# Substitutions in a minibinder against an HPt domain-containing protein

A tryptophan on one of the target's helices is the most distinctive residue of this site, which also includes aliphatic, polar and charged side chains. The target is an HPt domain-containing protein from Pseudomonadota, and the sequence here may be a single domain of it.

Target sequence: MPTTPPPPPINRHWVLEQIGDDEDLLREIAAVFMLDSPDLRQRLADCLSSGDAAALHATAHCAKSAVGNFGSPLAVAAAVALEEAAKTGDTAALPALTTQLCSALLSVEEALQREVLNP

Starting binder, 68 residues: RRLTPGERAETYRRMQEVAAKLRAARARREANAGEGIVAAINRELAALIQELRRLLHIFFGPRYFGDN

Here is the predicted structure of the unmutated complex.
């Protein structure tokens, strides 16, 4: 039984299919994410440290939208998991899930730099 | 809720227009590093970035969020 390789952090081909192979538009979409993602990671850390589960839920929801533009199933799954845990009050899971989402956001940032902004 | 093919094409054209304006505004900011106009260009960039976020939510949102 062969194991399936993990999905890549972004799917450049998928995004280009959605936007008619418009490379300039892809660069602009990526540029917006590069502005937003560090702020999202900081907000996630702040929300976790303050114990504000409602803010954590809202921030995870925003992150889900941001990574969804790039065919990022692992990052979307991490955002969904944190969003759900914050919604249901699963406080014990929040630190690990927040770390997972922050790492996924960094992976998307790195992949966009490598594949889109500085290919 | 799904976009019709016409709605999707229109949203795509709007995204192209906003992206072109973003490129032009960034080029103007780089060319005009002078203090007086950079603040106005930065406000223009912020507005264009906000519009692109809105259009991206419309364009990609149905695929991942259903009715969000």
């Amino acid at each position: 039984m062969p194991t399936t390789p993990p999905p890549p952090p972004i799917n450049r081909h998928w995004v280009l299919e959605q936007i008619g192979d418009d490379e300039d538009l892809l660069r602009e979409i990526a540029a917006v994410f590069m502005l937003d993602s560090p702020d999202l990671r900081q907000r996630l850390a702040d929300c976790l440290s303050s114990g504000d589960a409602a803010a954590l839920h809202a921030t995870a929801h925003c992150a889900k939208s941001a990574v969804g533009n790039f065919g990022s199933p692992l990052a979307v799954a991490a955002a969904v998991a944190l969003e759900e845990a914050a919604k249901t009050g699963d406080t014990a899971a929040l630190p690990a899930l927040t770390t997972q989402l922050c790492s996924a956001l960094l992976s998307v940032e790195e992949a966009l730099q490598r594949e889109v902004l500085n290919p | 809720r799904r976009l019709t093919p016409g709605e999707r094409a229109e949203t795509y054209r709007r995204m192209q227009e906003v992206a072109a304006k973003l490129r032009a505004a960034r080029a103007r900011r780089e060319a005009n590093a002078g203090e007086g106009i950079v603040a106005a260009i930065n406000r223009e960039l912020a507005a264009l970035i906000q519009e692109l976020r809105r259009l991206l939510h419309i364009f990609f949102g149905p695929r991942y969020f259903g009715d969000n």

The binder meets the target with two helices and a loop near its C-terminus. All complexes here are computer models, and the binding outcomes drawn from them are predictions, not measurements. Each variant is built on the current lead and compared with it, beginning with the starting binder.

Variant 1. Y12R/I49P alters both binder helices. Y12, in helix 1, lies against target I19 and L25 and hydrogen-bonds to D22 and the I19 backbone, while I49, in helix 2, touches target V32. If this pair is introduced, binding is predicted to weaken greatly. The model finds no reliable placement for the binder. Proline probably disrupts helix 2, though its effect cannot be separated from that of the arginine.

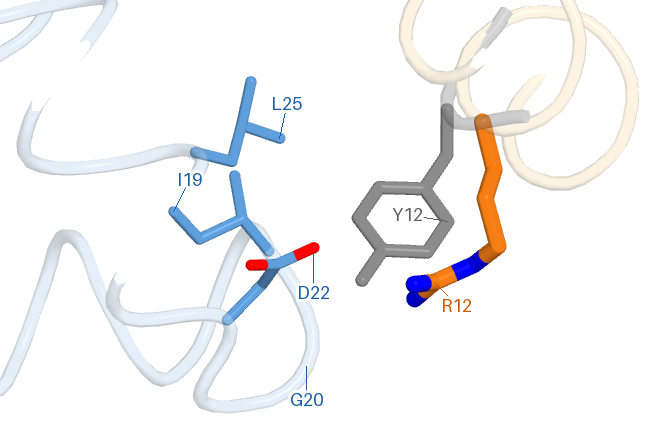
Y12R laid onto the earlier pose near target I19, D22 and L25, with the old side chain gray, the new one orange and target residues blue. Only one of the repeated predictions is pictured each time, with dashes for its possible hydrogen bonds; only those that persist from model to model count as bonds in the text.

Variant 2. M15D/F60Y replaces a helix 1 methionine that touches target L25 and a helix 2 phenylalanine that rests against target W14, Q18 and N69. In silico, affinity declines sharply relative to the current lead, and the binding mode is uncertain. Burying a carboxylate beside leucine is likely costly, and the added hydroxyl at position 60 may also fit poorly.

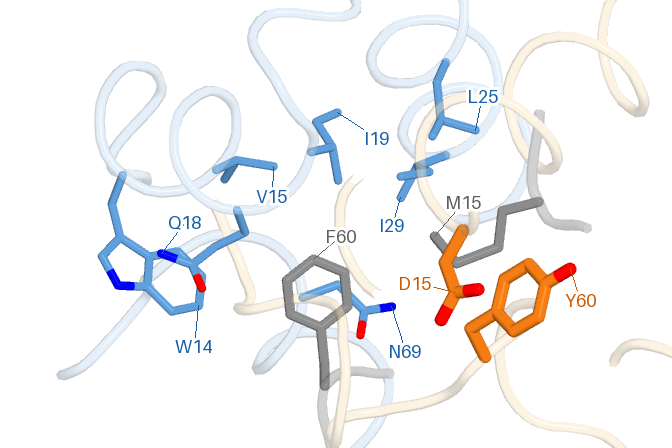
M15D/F60Y superimposed on the earlier pose, with target W14, Q18, L25 and N69.

Variant 3. R26F replaces a helix 1 arginine that forms a salt bridge with target E28. With this substitution, predicted affinity falls. The ring reaches target L35, but the salt bridge is gone and binder L52 also loses contact with E28. The new hydrophobic contact apparently does not repay the loss of the charge pair.

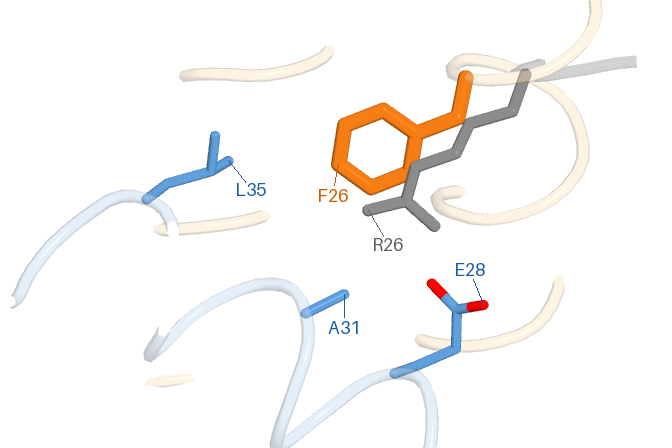
R26F beside target E28, A31 and L35.

Variant 4. R23Y lies one turn earlier in helix 1, where arginine rests on target D24 and E28. If tyrosine is introduced here, binding is expected to weaken. Y23 only grazes E28, although binder R8 gains a hydrogen bond to the backbone of target Q18. A flexible, positive side chain seems better suited to this acidic patch than a rigid ring.

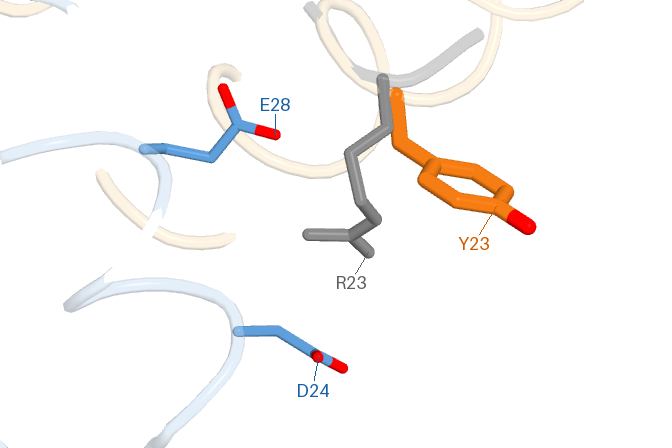
R23Y beside target D24 and E28.

Variant 5. F65D changes a binder loop residue that lies against target K64 and S65. In silico, affinity is on par with the current lead, which stays in place. D65 finds no lasting partner. Binder R53 packs against target D36, and binder Y12 loses its hydrogen bond to target D22. The phenyl ring appears to contribute little.

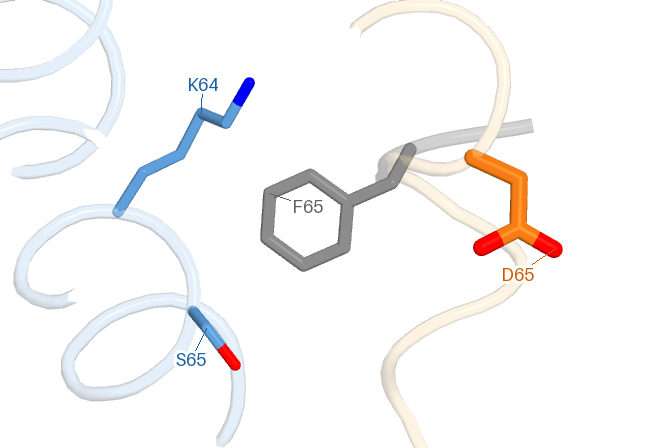
F65D with target K64 and S65.

Variant 6. R23L/L52Q/L56I alters the arginine over target D24 and E28, along with two helix 2 leucines: L52 touches target E28, and L56 touches target I29 and N69. With the binder modified this way, computed affinity falls steeply, and no well-defined complex emerges. Lost positive charge, added polarity at 52 and altered branching at 56 could each contribute.

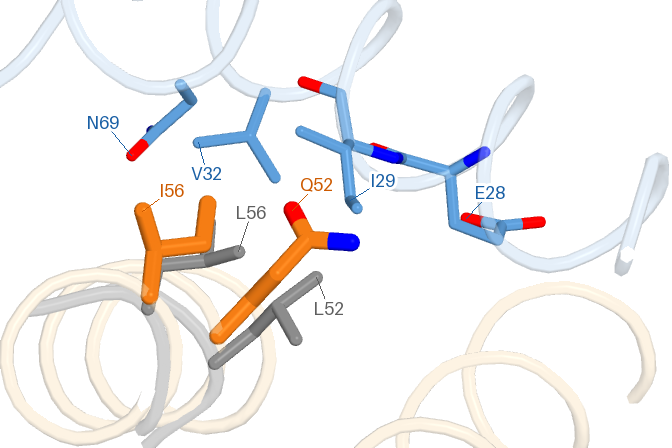
L52Q and L56I laid onto the earlier pose, near target E28, I29, V32 and N69.

Variant 7. F60L changes only the binder ring that meets target W14, Q18 and N69. If leucine takes its place, binding is predicted to weaken greatly. L60 still reaches Q18 and N69, but neither it nor binder R63 touches W14. Hydrophobicity alone seems insufficient here, and the size and flat face of phenylalanine probably matter.

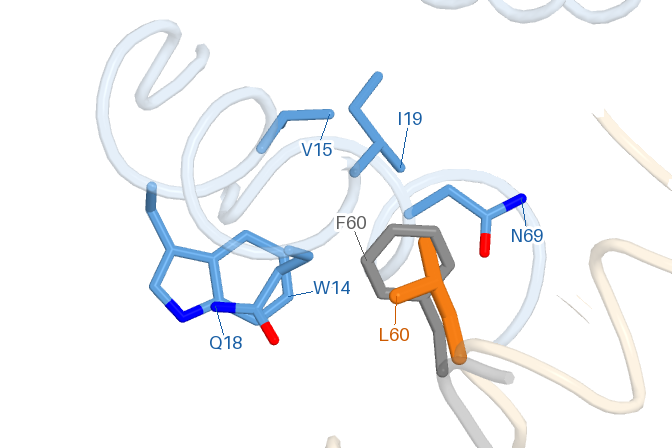
F60L among target W14, Q18, I19 and N69.

Variant 8. R8E/R26M/R63L replaces three binder arginines. In helix 1, R8 hydrogen-bonds to target Q18 and R26 pairs with target E28, and in helix 2, R63 leans on target W14. In silico, affinity declines relative to the current lead. L63 contacts W14 and Q18, but E8 has no stable partner, M26 only brushes E28, and binder L52 loses its E28 contact. As with R26F, the missing salt bridge is a plausible cause, though it is not isolated here.

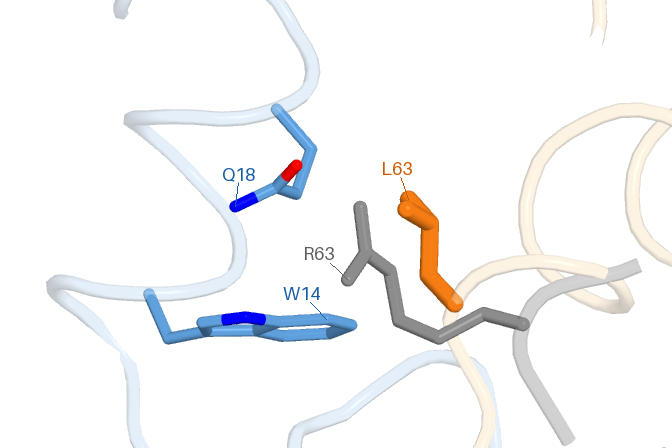
R63L beside target W14 and Q18.

Variant 9. M15D/F60N/R63M changes the binder's methionine on target L25, its phenylalanine on target W14, Q18 and N69, and its arginine on W14. Through these substitutions, predicted affinity drops far below that of the current lead. The model cannot place the binder with confidence. Small polar groups at 15 and 60 probably remove much of the hydrophobic packing.

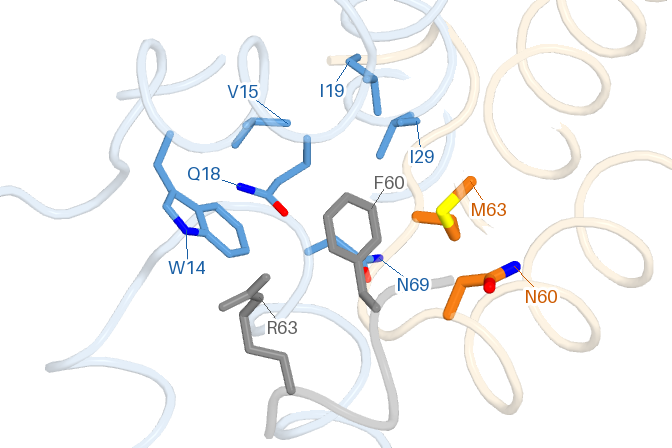
F60N and R63M overlaid on the earlier pose, with target W14, Q18, I19 and N69.

Variant 10. F60V puts a branched aliphatic residue in place of the ring against target W14, Q18 and N69. If it is introduced, binding is expected to weaken severely. V60 still touches W14 and N69, but binder R63 loses W14 and binder Y12 loses target L25. Binder L52, Y64 and F65 pick up target I29, G71 and G68, respectively. Taken with F60L, this suggests that smaller side chains cannot span W14 and Q18 as phenylalanine does.

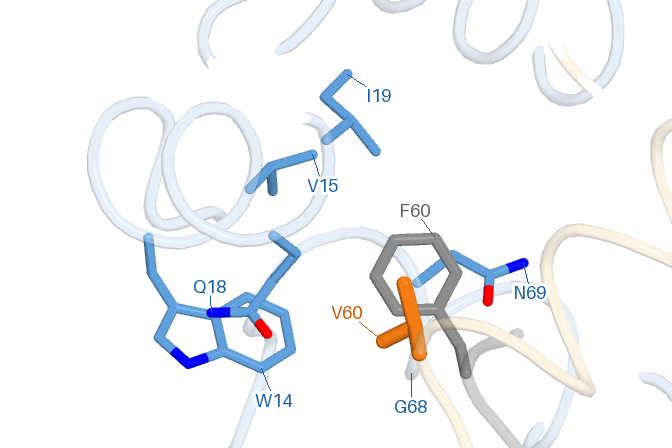
F60V among target W14, Q18, G68 and N69.

Variant 11. M15W/R23N/R53Y alters the binder's contacts with target L25 (from M15) and with target D24 and E28 (from R23), plus the salt bridge from R53 in helix 2 to target D36. In silico, affinity declines sharply, and the pose is too uncertain to assign contacts. Crowding at 15 and the loss of two positive charges facing an acidic surface are both plausible causes.

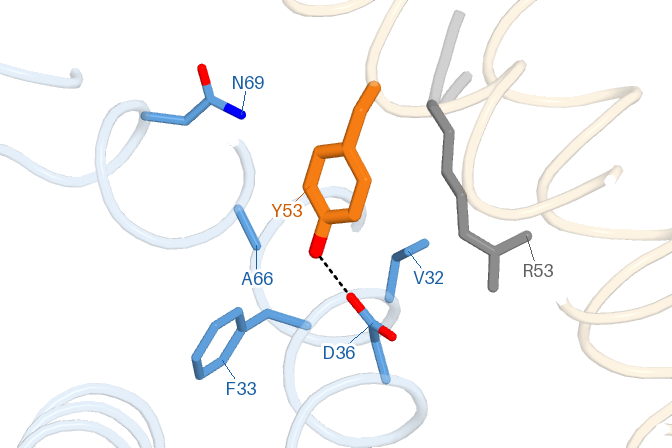
R53Y near target V32, F33, D36 and N69.

Variant 12. R26K/L56V changes the binder's partner for target E28 and shortens the leucine on target I29 and N69. With this pair, predicted affinity rises, and the variant becomes the current lead. K26 keeps the salt bridge and V56 keeps both neighbors. Binder L52, R53 and F60 gain contacts with target I29, V32 and I19, respectively, while binder Y12 loses its hydrogen bond to target D22. Helix 2 may settle closer to the target, but neither substitution can be credited alone.

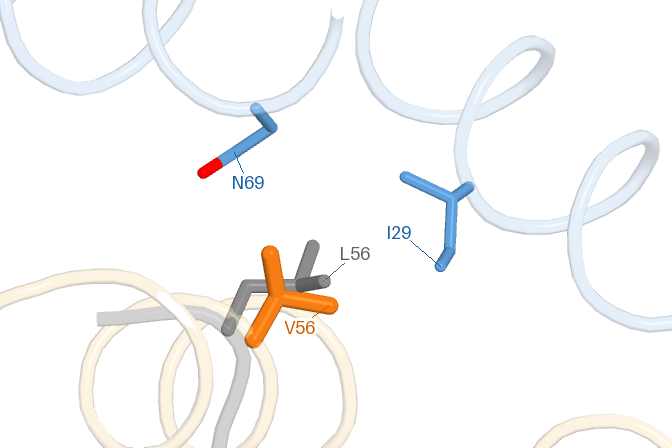
L56V beside target I29 and N69.

Variant 13. Y12N replaces the tyrosine that, in the current lead, touches target I19 and L25 and hydrogen-bonds to the I19 backbone. If asparagine is introduced, binding is predicted to stay about the same, so the lead is unchanged. N12 keeps both interactions with I19 but loses L25. Binder R8 gains a hydrogen bond to target Q18 and binder L22 reaches target E28, while binder Q16 loses its bond to target D22. The aromatic ring seems dispensable.

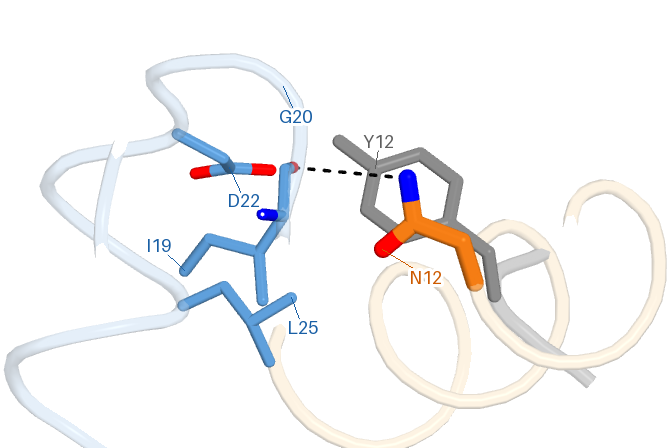
Y12N with target I19, G20, D22 and L25.

Variant 14. Y12L replaces the same tyrosine over target I19 and L25. In silico, affinity improves over the current lead, and the substitution is carried forward. L12 rests on I19 without the backbone hydrogen bond, and binder R8 again bonds to target Q18. That bond also appears with Y12N, so the likelier explanation is a good match between compact, nonpolar leucine and the target's isoleucine.

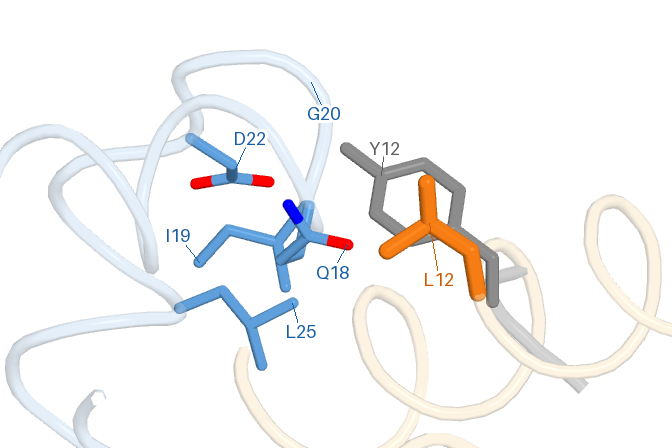
Y12L with target Q18, I19, D22 and L25.

Variant 15. K26R/D67L changes the lysine paired with target E28 and a binder loop aspartate that has no regular target contact. With these substitutions, computed affinity holds steady, and neither is kept. R26 forms the same salt bridge, L67 finds no partner, and binder R63 loses contact with target W14. Either positive residue appears to serve at 26.

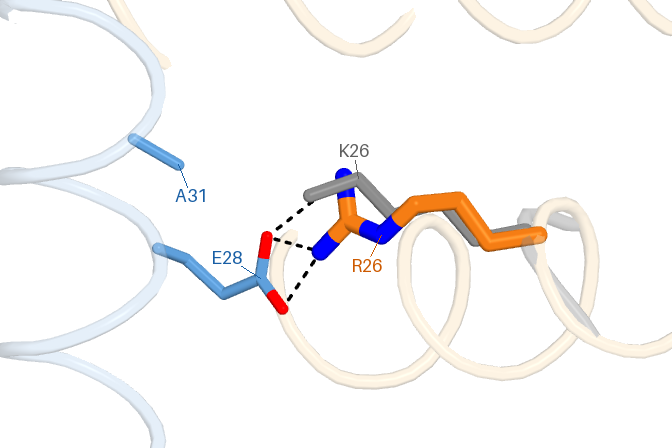
K26R beside target E28 and A31.

Variant 16. V56L/R63F/F65D alters helix 2 and the loop after it. In the current lead, V56 touches target I29 and N69, R63 lies on target W14 and hydrogen-bonds to Q18, and F65 has no persistent target contact. If all three substitutions are introduced, binding is predicted to improve, and this variant becomes the current lead. L56 keeps the same neighbors, F63 sits against W14, and D65 forms a salt bridge with target K64. Binder Y64 gains target K64 and S65, while binder L52, H57 and F59 lose their contacts with target I29, S65 and I19, respectively. The aromatic contact and the charge pair may both help, but F65D alone is neutral in the starting binder, so any benefit from it probably depends on its surroundings.

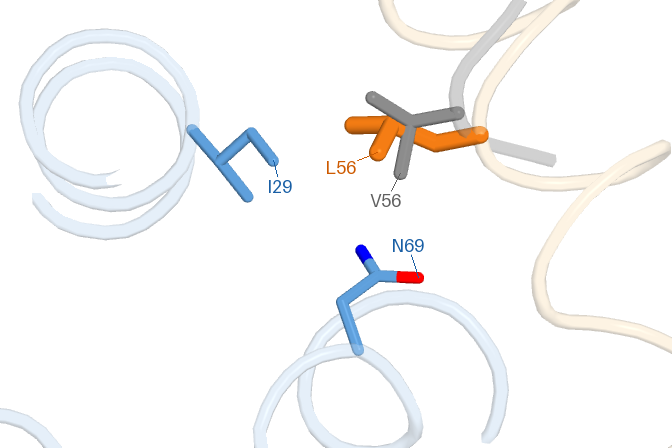
V56L beside target I29 and N69.

Variant 17. A40E/I49R changes two helix 2 residues: A40 makes no sustained target contact, and I49 touches target V32. With the binder modified this way, predicted affinity holds steady, and the current lead is retained. E40 has no partner, while R49 lies along target V32 and L35. Binder R53 gains V32 and binder L52 loses target E28. The aliphatic stem of arginine may stand in for isoleucine.

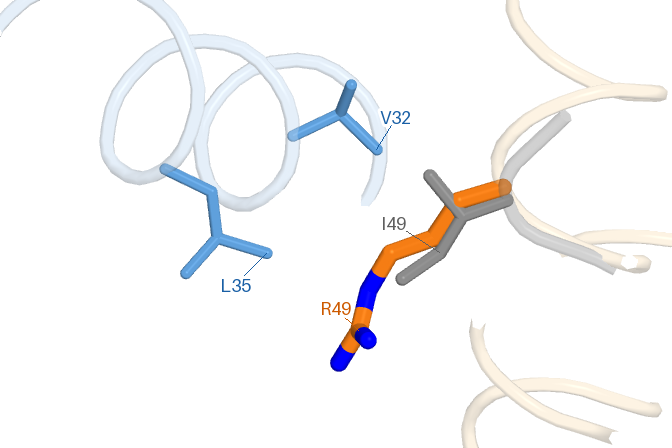
I49R beside target V32 and L35.

The best design overall is variant 16, which is predicted to bind far better than the starting binder and has a confidently modeled interface. It differs from the start by Y12L/R26K/R63F/F65D, since position 56 has returned to leucine.

Final sequence: RRLTPGERAETLRRMQEVAAKLRAAKARREANAGEGIVAAINRELAALIQELRRLLHIFFGPFYDGDN

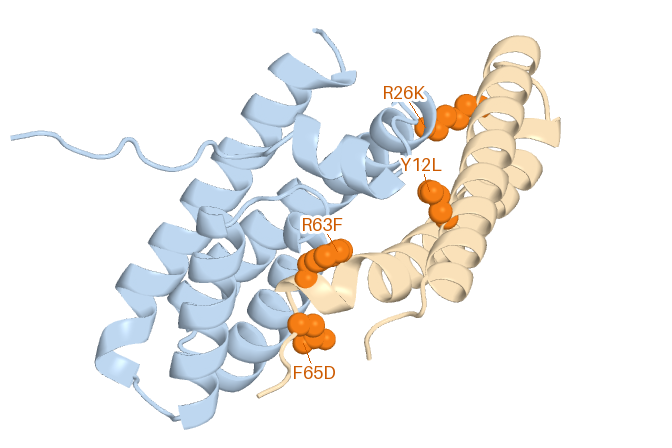
The whole final complex, with the target pale blue, the binder pale orange and the side chains that differ from the start as orange spheres.

The predictions favor a binder that combines aromatic packing around target W14 with positive charge along the target's acidic surface. The clearest preference is for phenylalanine at binder position 60, which spans target W14, Q18, I19 and N69. Around it in the best design, binder F63 meets W14, F59 meets Q18 and Y64 covers target K64, S65, G68 and V76, although none of these three is tested alone. Nonpolar side chains suit the neighboring aliphatic surface: leucine at 12 on target I19, methionine at 15 on target L25, and leucine or valine at 56 on target I29.

For charge, the models favor arginine at binder position 23 over target D24 and E28, and lysine or arginine at 26 to pair with E28. The best design also pairs binder R53 with target D36 and binder D65 with target K64, though position 65, like 49, tolerates quite different side chains. The predictions argue against shrinking binder F60 or exchanging the positive residues at 23 and 26 for aromatic ones. Proline within helix 2 and aspartate or tryptophan at 15 also look unfavorable, although that evidence comes only from combined substitutions.